Shaping a nanobody against an RHS repeat protein

The surface this nanobody covers is a run of strands and connecting loops, rich in aromatic and leucine side chains with charged groups among them. It belongs to an RHS repeat domain-containing protein from Snodgrassella alvi. Every structure here, and every gain, loss or tie, is a computed estimate and not a measurement.

The target sequence: MVHTRIDAAGRKLGFNYDAYGRLNTLINENGEHYQFQYDAADRLIEQTDLDGRKQQLSYDALNNVSAVHFAAVTTP

The starting nanobody: QVQLVESGGGLVQAGGSLRLSCAASGSISNAFMVGWYRQAPGKQRELVAAIHIYGVIDYADSVKGRFTLSRDNAKNTVYLQMNSLKPEDTAVYYCNVLLLGTYWGQGTQVTVSS

Predicted structure:
């Protein structure tokens, strides 16, 4: 369920949590959004930025981010 | 890579107060979310309080009016002031930061006795 709040500048901001209480969506006043996807170990595995660009994260055996990959998206 | 260290947990009587701190090894001022979760034995981890990008703060209904989240960007530290503590607040409290990647502290135990 998307929650809406007003920031100090009077902007409407949306955000949503998944069933495990993890932030999965932020929506700015223009309807543009960040999206966040997690694996079963609560690690961020994909982030979608406001321009639609996706970053995919890989982890090593110690749970450190070992790589960040850009998924194929159309960007200028 | 950001490292998070929680402190301030302990044993306190019902009605008491504690202040939790989460010190980050680097800047968290641009994080999408910085906040606190808690997990009691045998229960699913739950969000307690979070500050989101642009400064919007959200609290779980069970702690509204009793807990206050704040941060000190110069110290890269987030605080959770917990007042009017109840036995049901007993849990391990975890700091969480969403930046590039998700980072968790190791947790600090809060025990509230009647």
């Amino acid at each position: 369920m998307v929650h809406t709040r007003i920031d100090a500048a009077g902007r409407k901001l949306g955000f949503n949590y998944d069933a495990y209480g993890r932030l999965n969506t932020l929506i700015n006043e223009n309807g543009e959004h960040y999206q966040f996807q997690y694996d079963a170990a609560d690690r961020l595995i994909e982030q979608t930025d406001l321009d639609g660009r996706k970053q995919q994260l890989s982890y090593d055996a110690l749970n450190n981010v070992s790589a960040v990959h850009f998924a194929a998206v159309t960007t200028p | 890579q950001v490292q998070l260290v929680e402190s301030g947990g302990g044993l306190v009587q019902a009605g008491g107060s504690l202040r939790l701190s989460c010190a980050a090894s680097g800047s968290i001022s641009n994080a999408f979310m910085v906040g606190w979760y808690r997990q009691a034995p045998g229960k699913q981890r739950e969000l307690v309080a979070a500050i989101h990008i642009y400064g919007v703060i959200d609290y779980a209904d069970s702690v509204k009016g009793r807990f206050t989240l704040s941060r000190d960007n110069a110290k890269n530290t987030v605080y959770l002031q917990m007042n009017s503590l109840k036995p049901e607040d007993t849990a391990v409290y975890y700091c969480n930061v969403l930046l590039l990647g998700t980072y968790w502290g190791q947790g600090t135990q809060v025990t509230v006795s009647s």

Residues are numbered sequentially along each chain, not by an antibody scheme. Each candidate makes a few swaps in the parent, the best design so far, and is compared with it.

What happens with F32S/L98I, in CDR1 and CDR3? The pair is predicted to be deleterious. In the parent, binder F32 rests against target L26, Y34, F36 and Q47, and binder L98 against target L23, F36 and L44. Serine gives up the ring and isoleucine branches closer to the backbone, and the candidate cannot be placed reliably.

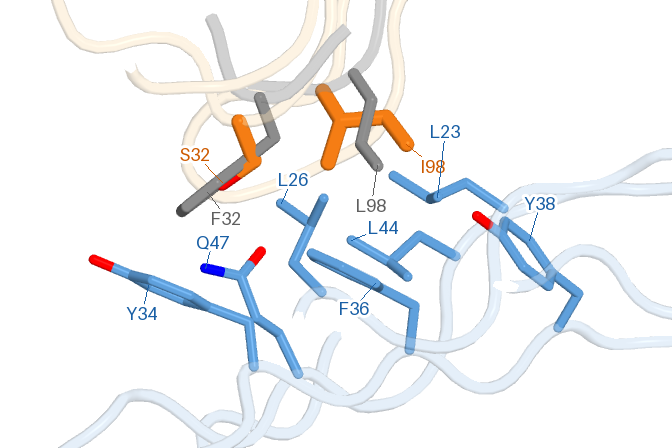
F32S/L98I near target L23, Y34, F36 and L44, with old side chains gray, new ones orange and target residues blue. Dashes in these pictures mark polar contacts in a single prediction; only those that persist from model to model count as bonds in the text.

How does F32M/L98F fare at the same positions? It ranks lower, again without a trustworthy placement. Both side chains remain hydrophobic, which suggests that the patch around target F36 cares about shape as well as oiliness.

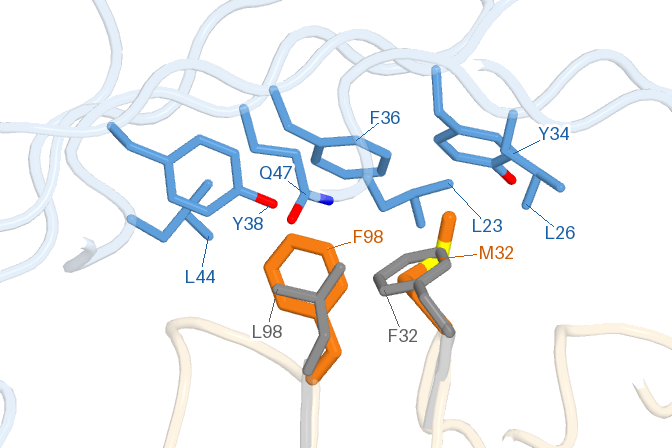
F32M/L98F beside target L23, L26, F36 and L44.

And F32L/L98A, which shrinks both? The calculation disfavors it and finds no dependable binding mode. Smaller side chains may leave the same patch underfilled, although either swap could be responsible.

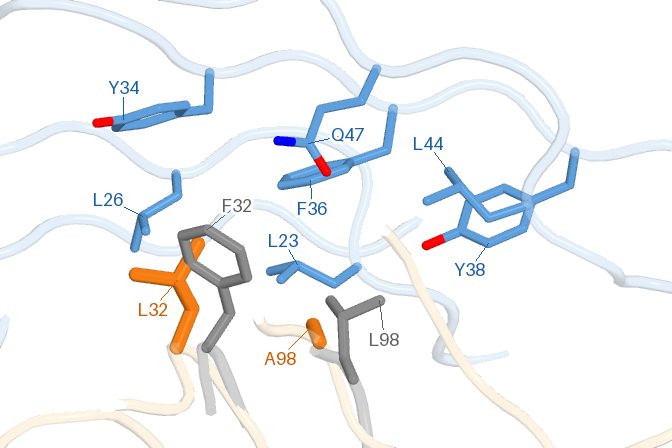
F32L/L98A beside target L23, Y34, F36 and L44.

What about H52Y/V56D in CDR2? This candidate ranks lower. Binder H52 touches target F15 and L23 and hydrogen-bonds to target Y17, while binder V56 lies against target R5 and D7. An aspartate might attract R5 but repel D7; the model is too uncertain to tell, and the starting design remains the parent.

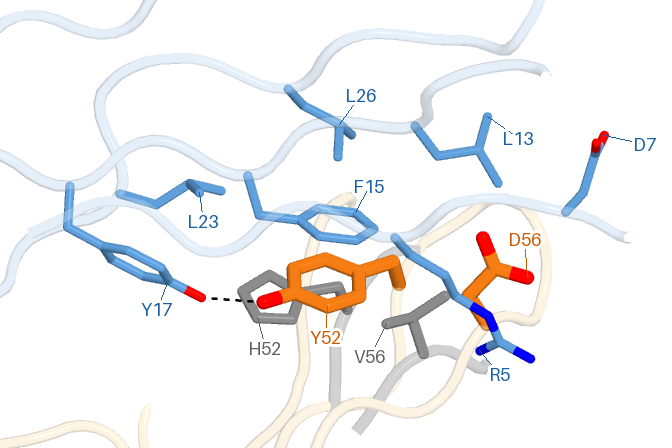
H52Y/V56D among target R5, D7, F15 and Y17.

Does Y54F/L100V, in CDR2 and CDR3, make a difference? It is predicted to be neutral, and the parent stays. Binder residue 54 meets target L13 with or without its hydroxyl, and residue 100 only grazes the target either way. Elsewhere, binder T102 gains contact with target R43, while binder V56 loses target D7.

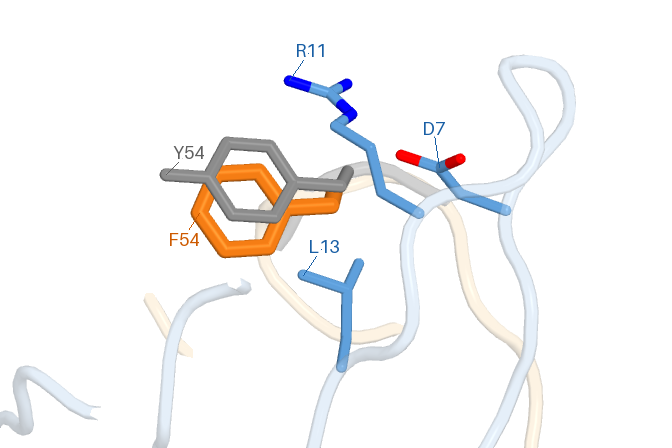
Y54F near target D7, R11 and L13.

What comes of H52F/T102S/Y103W? The calculation strongly favors it, and it becomes the parent. Binder F52 trades histidine's hydrogen bond for ring contact with target Y17, keeping target F15 and L23. In CDR3, S102 settles against target Y38, which threonine only brushed, and W103 reaches target Y59 and V65, where tyrosine had no lasting contact. Better coverage of nonpolar surface is a plausible reason, but the three swaps share the credit.

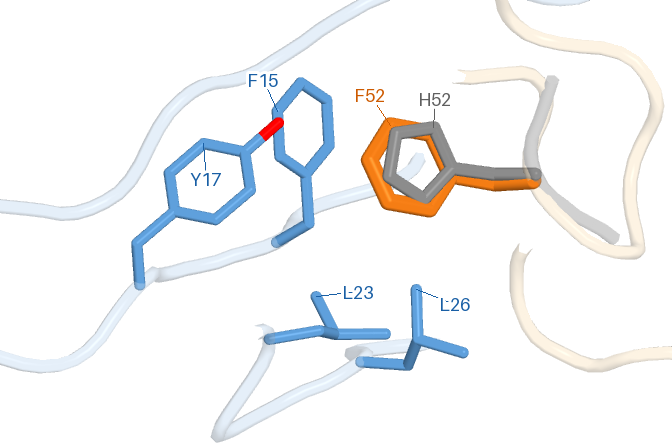
H52F among target F15, Y17, L23 and L26.

How does F32W/F52T compare? It ranks lower. Binder W32 keeps target Y34 and F36 and exchanges Q47 for L26. Binder T52 touches target L26 but lets go of F15, Y17 and L23. Losing that aromatic cluster is the likelier cost, even though binder L100 gains contact with target L57.

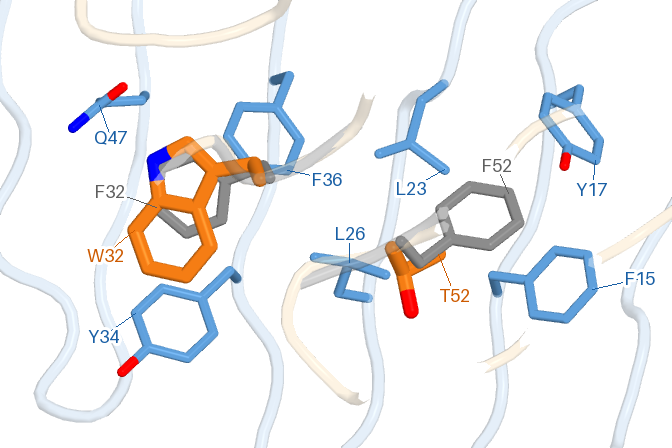
F32W/F52T with target F15, Y17, L23, Y34 and F36.

What does F52R/V56I/D58P do to CDR2? It is predicted to be strongly deleterious, and no reliable complex emerges. Arginine brings charge to the nonpolar site of binder F52. Proline removes the carboxylate with which binder D58 forms a salt bridge to target R5 and a hydrogen bond to target Y17. Either could mask the effect of isoleucine at 56.

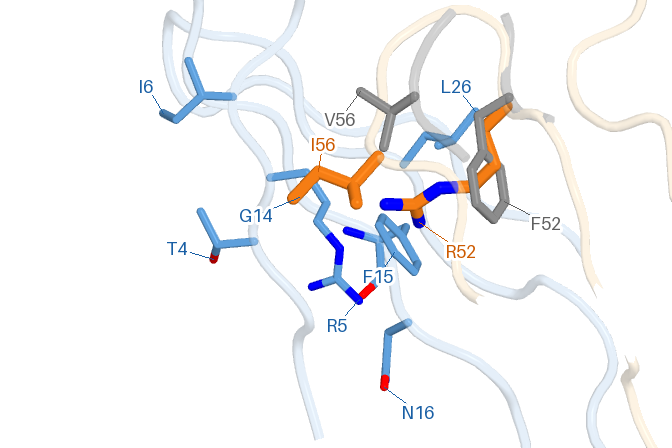
F52R/V56I, laid onto the parent's pose, near target R5, F15 and L26.

Where does F52Y/V56G/L98Y land? It ranks far lower, with its position on the target unresolved. Glycine removes the side chain that meets target R5, D7 and L13, while the tyrosines add hydroxyls to two largely hydrophobic sites and, at binder position 98, considerable bulk.

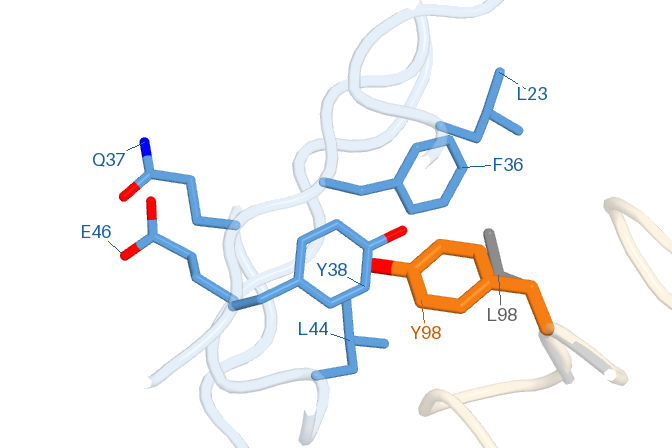
L98Y, laid onto the parent's pose, near target L23, F36 and L44.

What follows from F32E/L98F? The calculation strongly disfavors it and settles on no convincing arrangement. Glutamate puts a charge where the binder's ring lay against target Y34 and F36, probably a poor exchange, and phenylalanine may crowd the space that binder L98 fills.

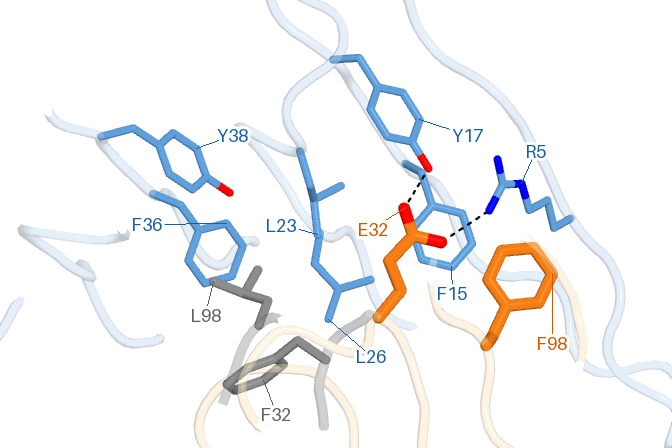
F32E/L98F with target L23, L26, F36 and Y38.

How about Y54H/D58M/S102Y? This candidate ranks far lower. Binder H54 touches target N28 in place of L13. Binder M58 keeps target F15 but forfeits the salt bridge to R5 and the hydrogen bond to Y17, and binder F52 loses target Y17 too. Binder Y102 adds target R22 to its Y38 contact, apparently too little to compensate.

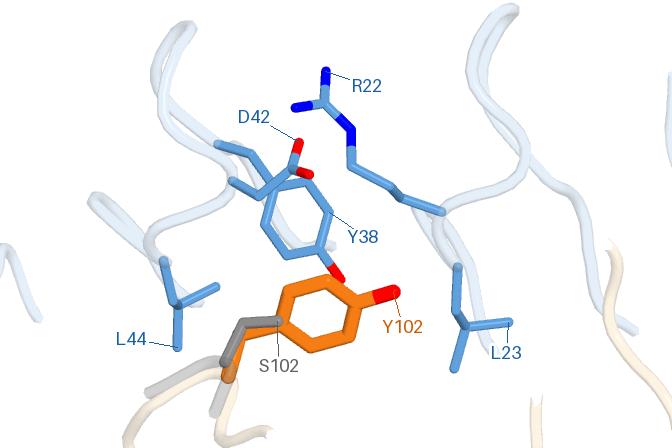
S102Y near target R22, Y38 and D42.

What is the effect of I53R/I57D in CDR2? The pair is predicted to be beneficial and is carried forward. Both isoleucines had only glancing contacts. Now binder R53 hydrogen-bonds to target Y34, and binder D57 makes a backbone hydrogen bond with target R5. Binder Y54 also gains target L26, and binder K64 no longer sits near the like charge of target R5. Polar groups seem useful at these margins.

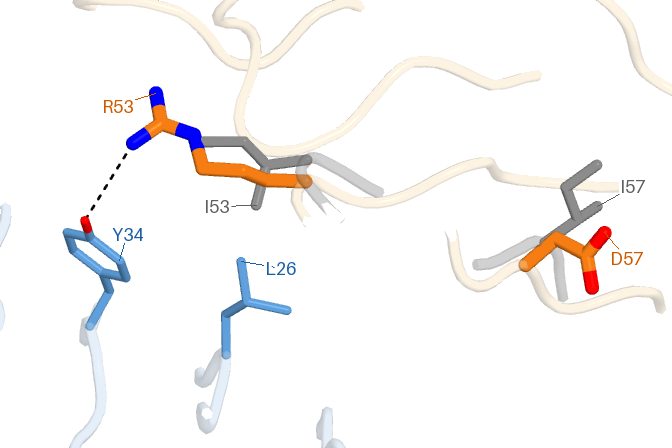
I53R/I57D, with target L26 and Y34.

How does the calculation treat V56I/L100G? It ranks higher and becomes the parent. With one more carbon, binder I56 keeps target R5 and L13 and extends to F15, which may fill the interface better. Binder residue 100 skims target L57 and V65 before and after, so the contacts do not reveal glycine's part.

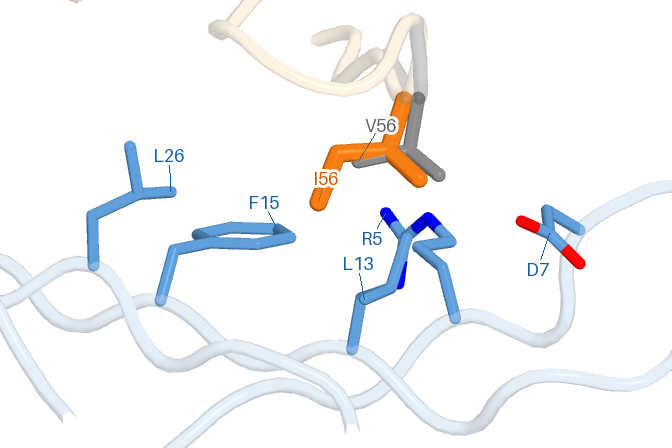
V56I among target R5, L13 and F15.

What results from F52Y/D58N/G101T? It is predicted to be strongly deleterious, leaving the docking uncertain. Tyrosine adds a hydroxyl among target F15, Y17, L23 and L26, and asparagine cannot form the salt bridge to target R5. Threonine may also restrict CDR3, where binder G101 hardly meets the target.

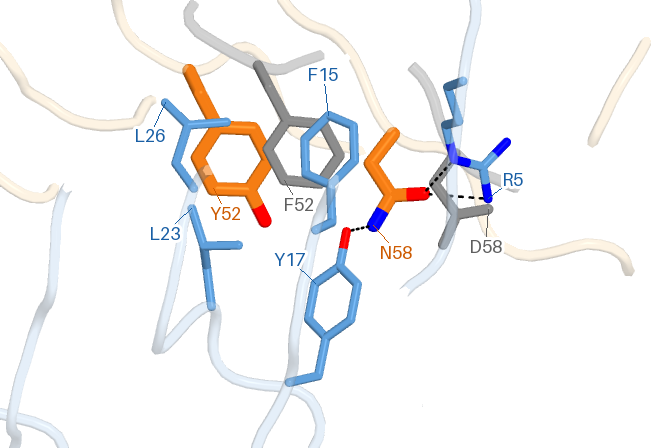
F52Y/D58N near target R5, F15, Y17 and L23.

What about D58E/L98R/W103M? The candidate ranks far lower and has no credible placement. Glutamate keeps the charge facing target R5 but lengthens its reach, and methionine replaces the ring against target V65. Arginine among target L23, F36 and L44 looks especially costly, so this says little about glutamate alone.

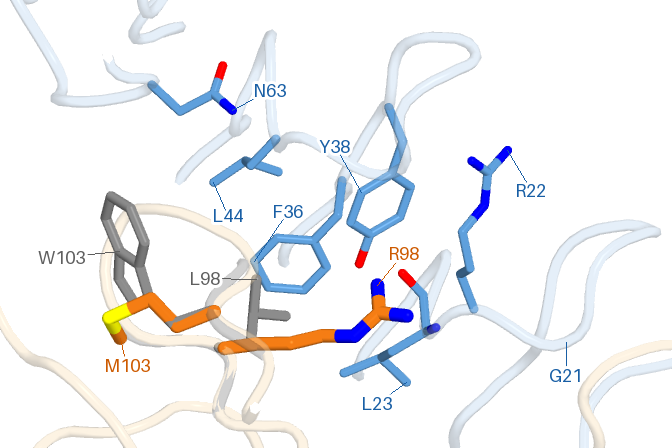
L98R/W103M, laid onto the parent's pose, near target L23, F36, L44 and N63.

How does F32Y/D58Y/S102M turn out? It is strongly disfavored by the calculation, which cannot orient it with confidence. The binder gains a hydroxyl near target Y34 and F36, loses the acid paired with target R5, and puts a longer chain by target Y38. Their separate effects are unknown.

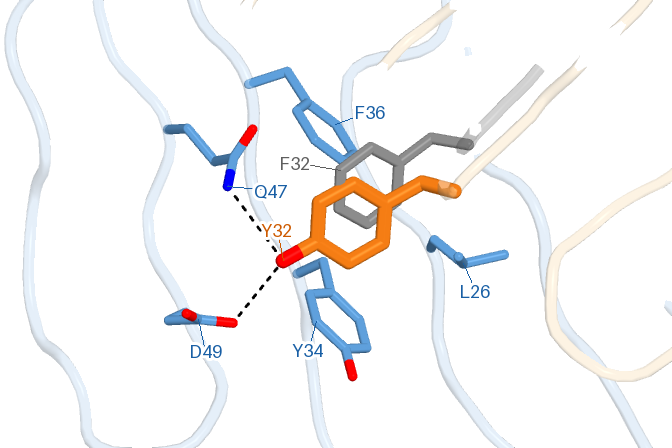
F32Y near target Y34, F36 and Q47.

And I56W/S102V/W103T? It ranks far lower, with no secure binding geometry. Tryptophan may be too large for the space by target R5, L13 and F15. In CDR3, valine replaces the small serine against target Y38, and threonine offers target V65 much less surface than tryptophan.

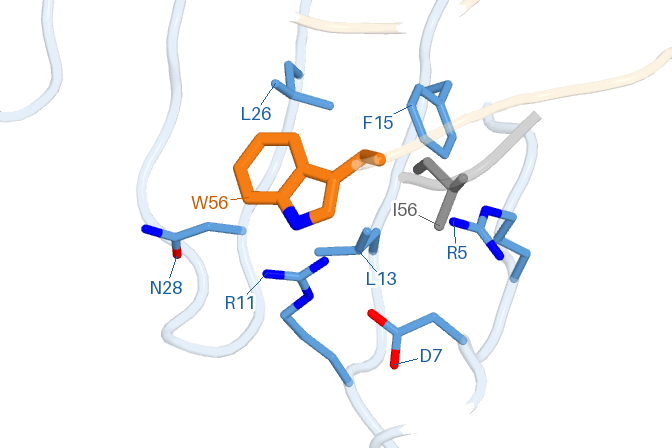
I56W among target R5, L13 and F15.

The best design carries H52F/I53R/V56I/I57D/L100G/T102S/Y103W. It ranks far higher than the start, and its predicted interface is confident.

Its sequence: QVQLVESGGGLVQAGGSLRLSCAASGSISNAFMVGWYRQAPGKQRELVAAIFRYGIDDYADSVKGRFTLSRDNAKNTVYLQMNSLKPEDTAVYYCNVLLGGSWWGQGTQVTVSS

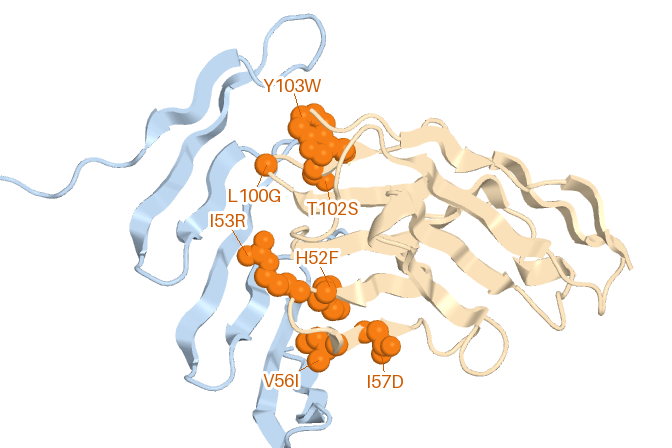
The final complex, with the target pale blue, the binder pale orange and the changed side chains as orange spheres.

What does this target want from a binder? The predictions favor a close-fitting hydrophobic center. On the binder, that means F32 and L98 around target F36, F52 against target F15, Y17 and L23, and I56 by target L13 and F15. A small S102 meets target Y38, and a broad W103 covers target V65.

Around that center they favor well-placed polar partners: binder D58 for target R5 and Y17, D57 for a backbone hydrogen bond with target R5, and R53 for target Y34. The untouched framework adds a salt bridge from binder R45 to target D42 and a hydrogen bond from binder Y37 to the backbone of target G21.

They argue against putting charge into the hydrophobic center, resizing binder residues 32 and 98, or giving up D58, while binder position 100 appears tolerant. Because the swaps always come in groups, these preferences are inferred from combinations and are not established residue by residue.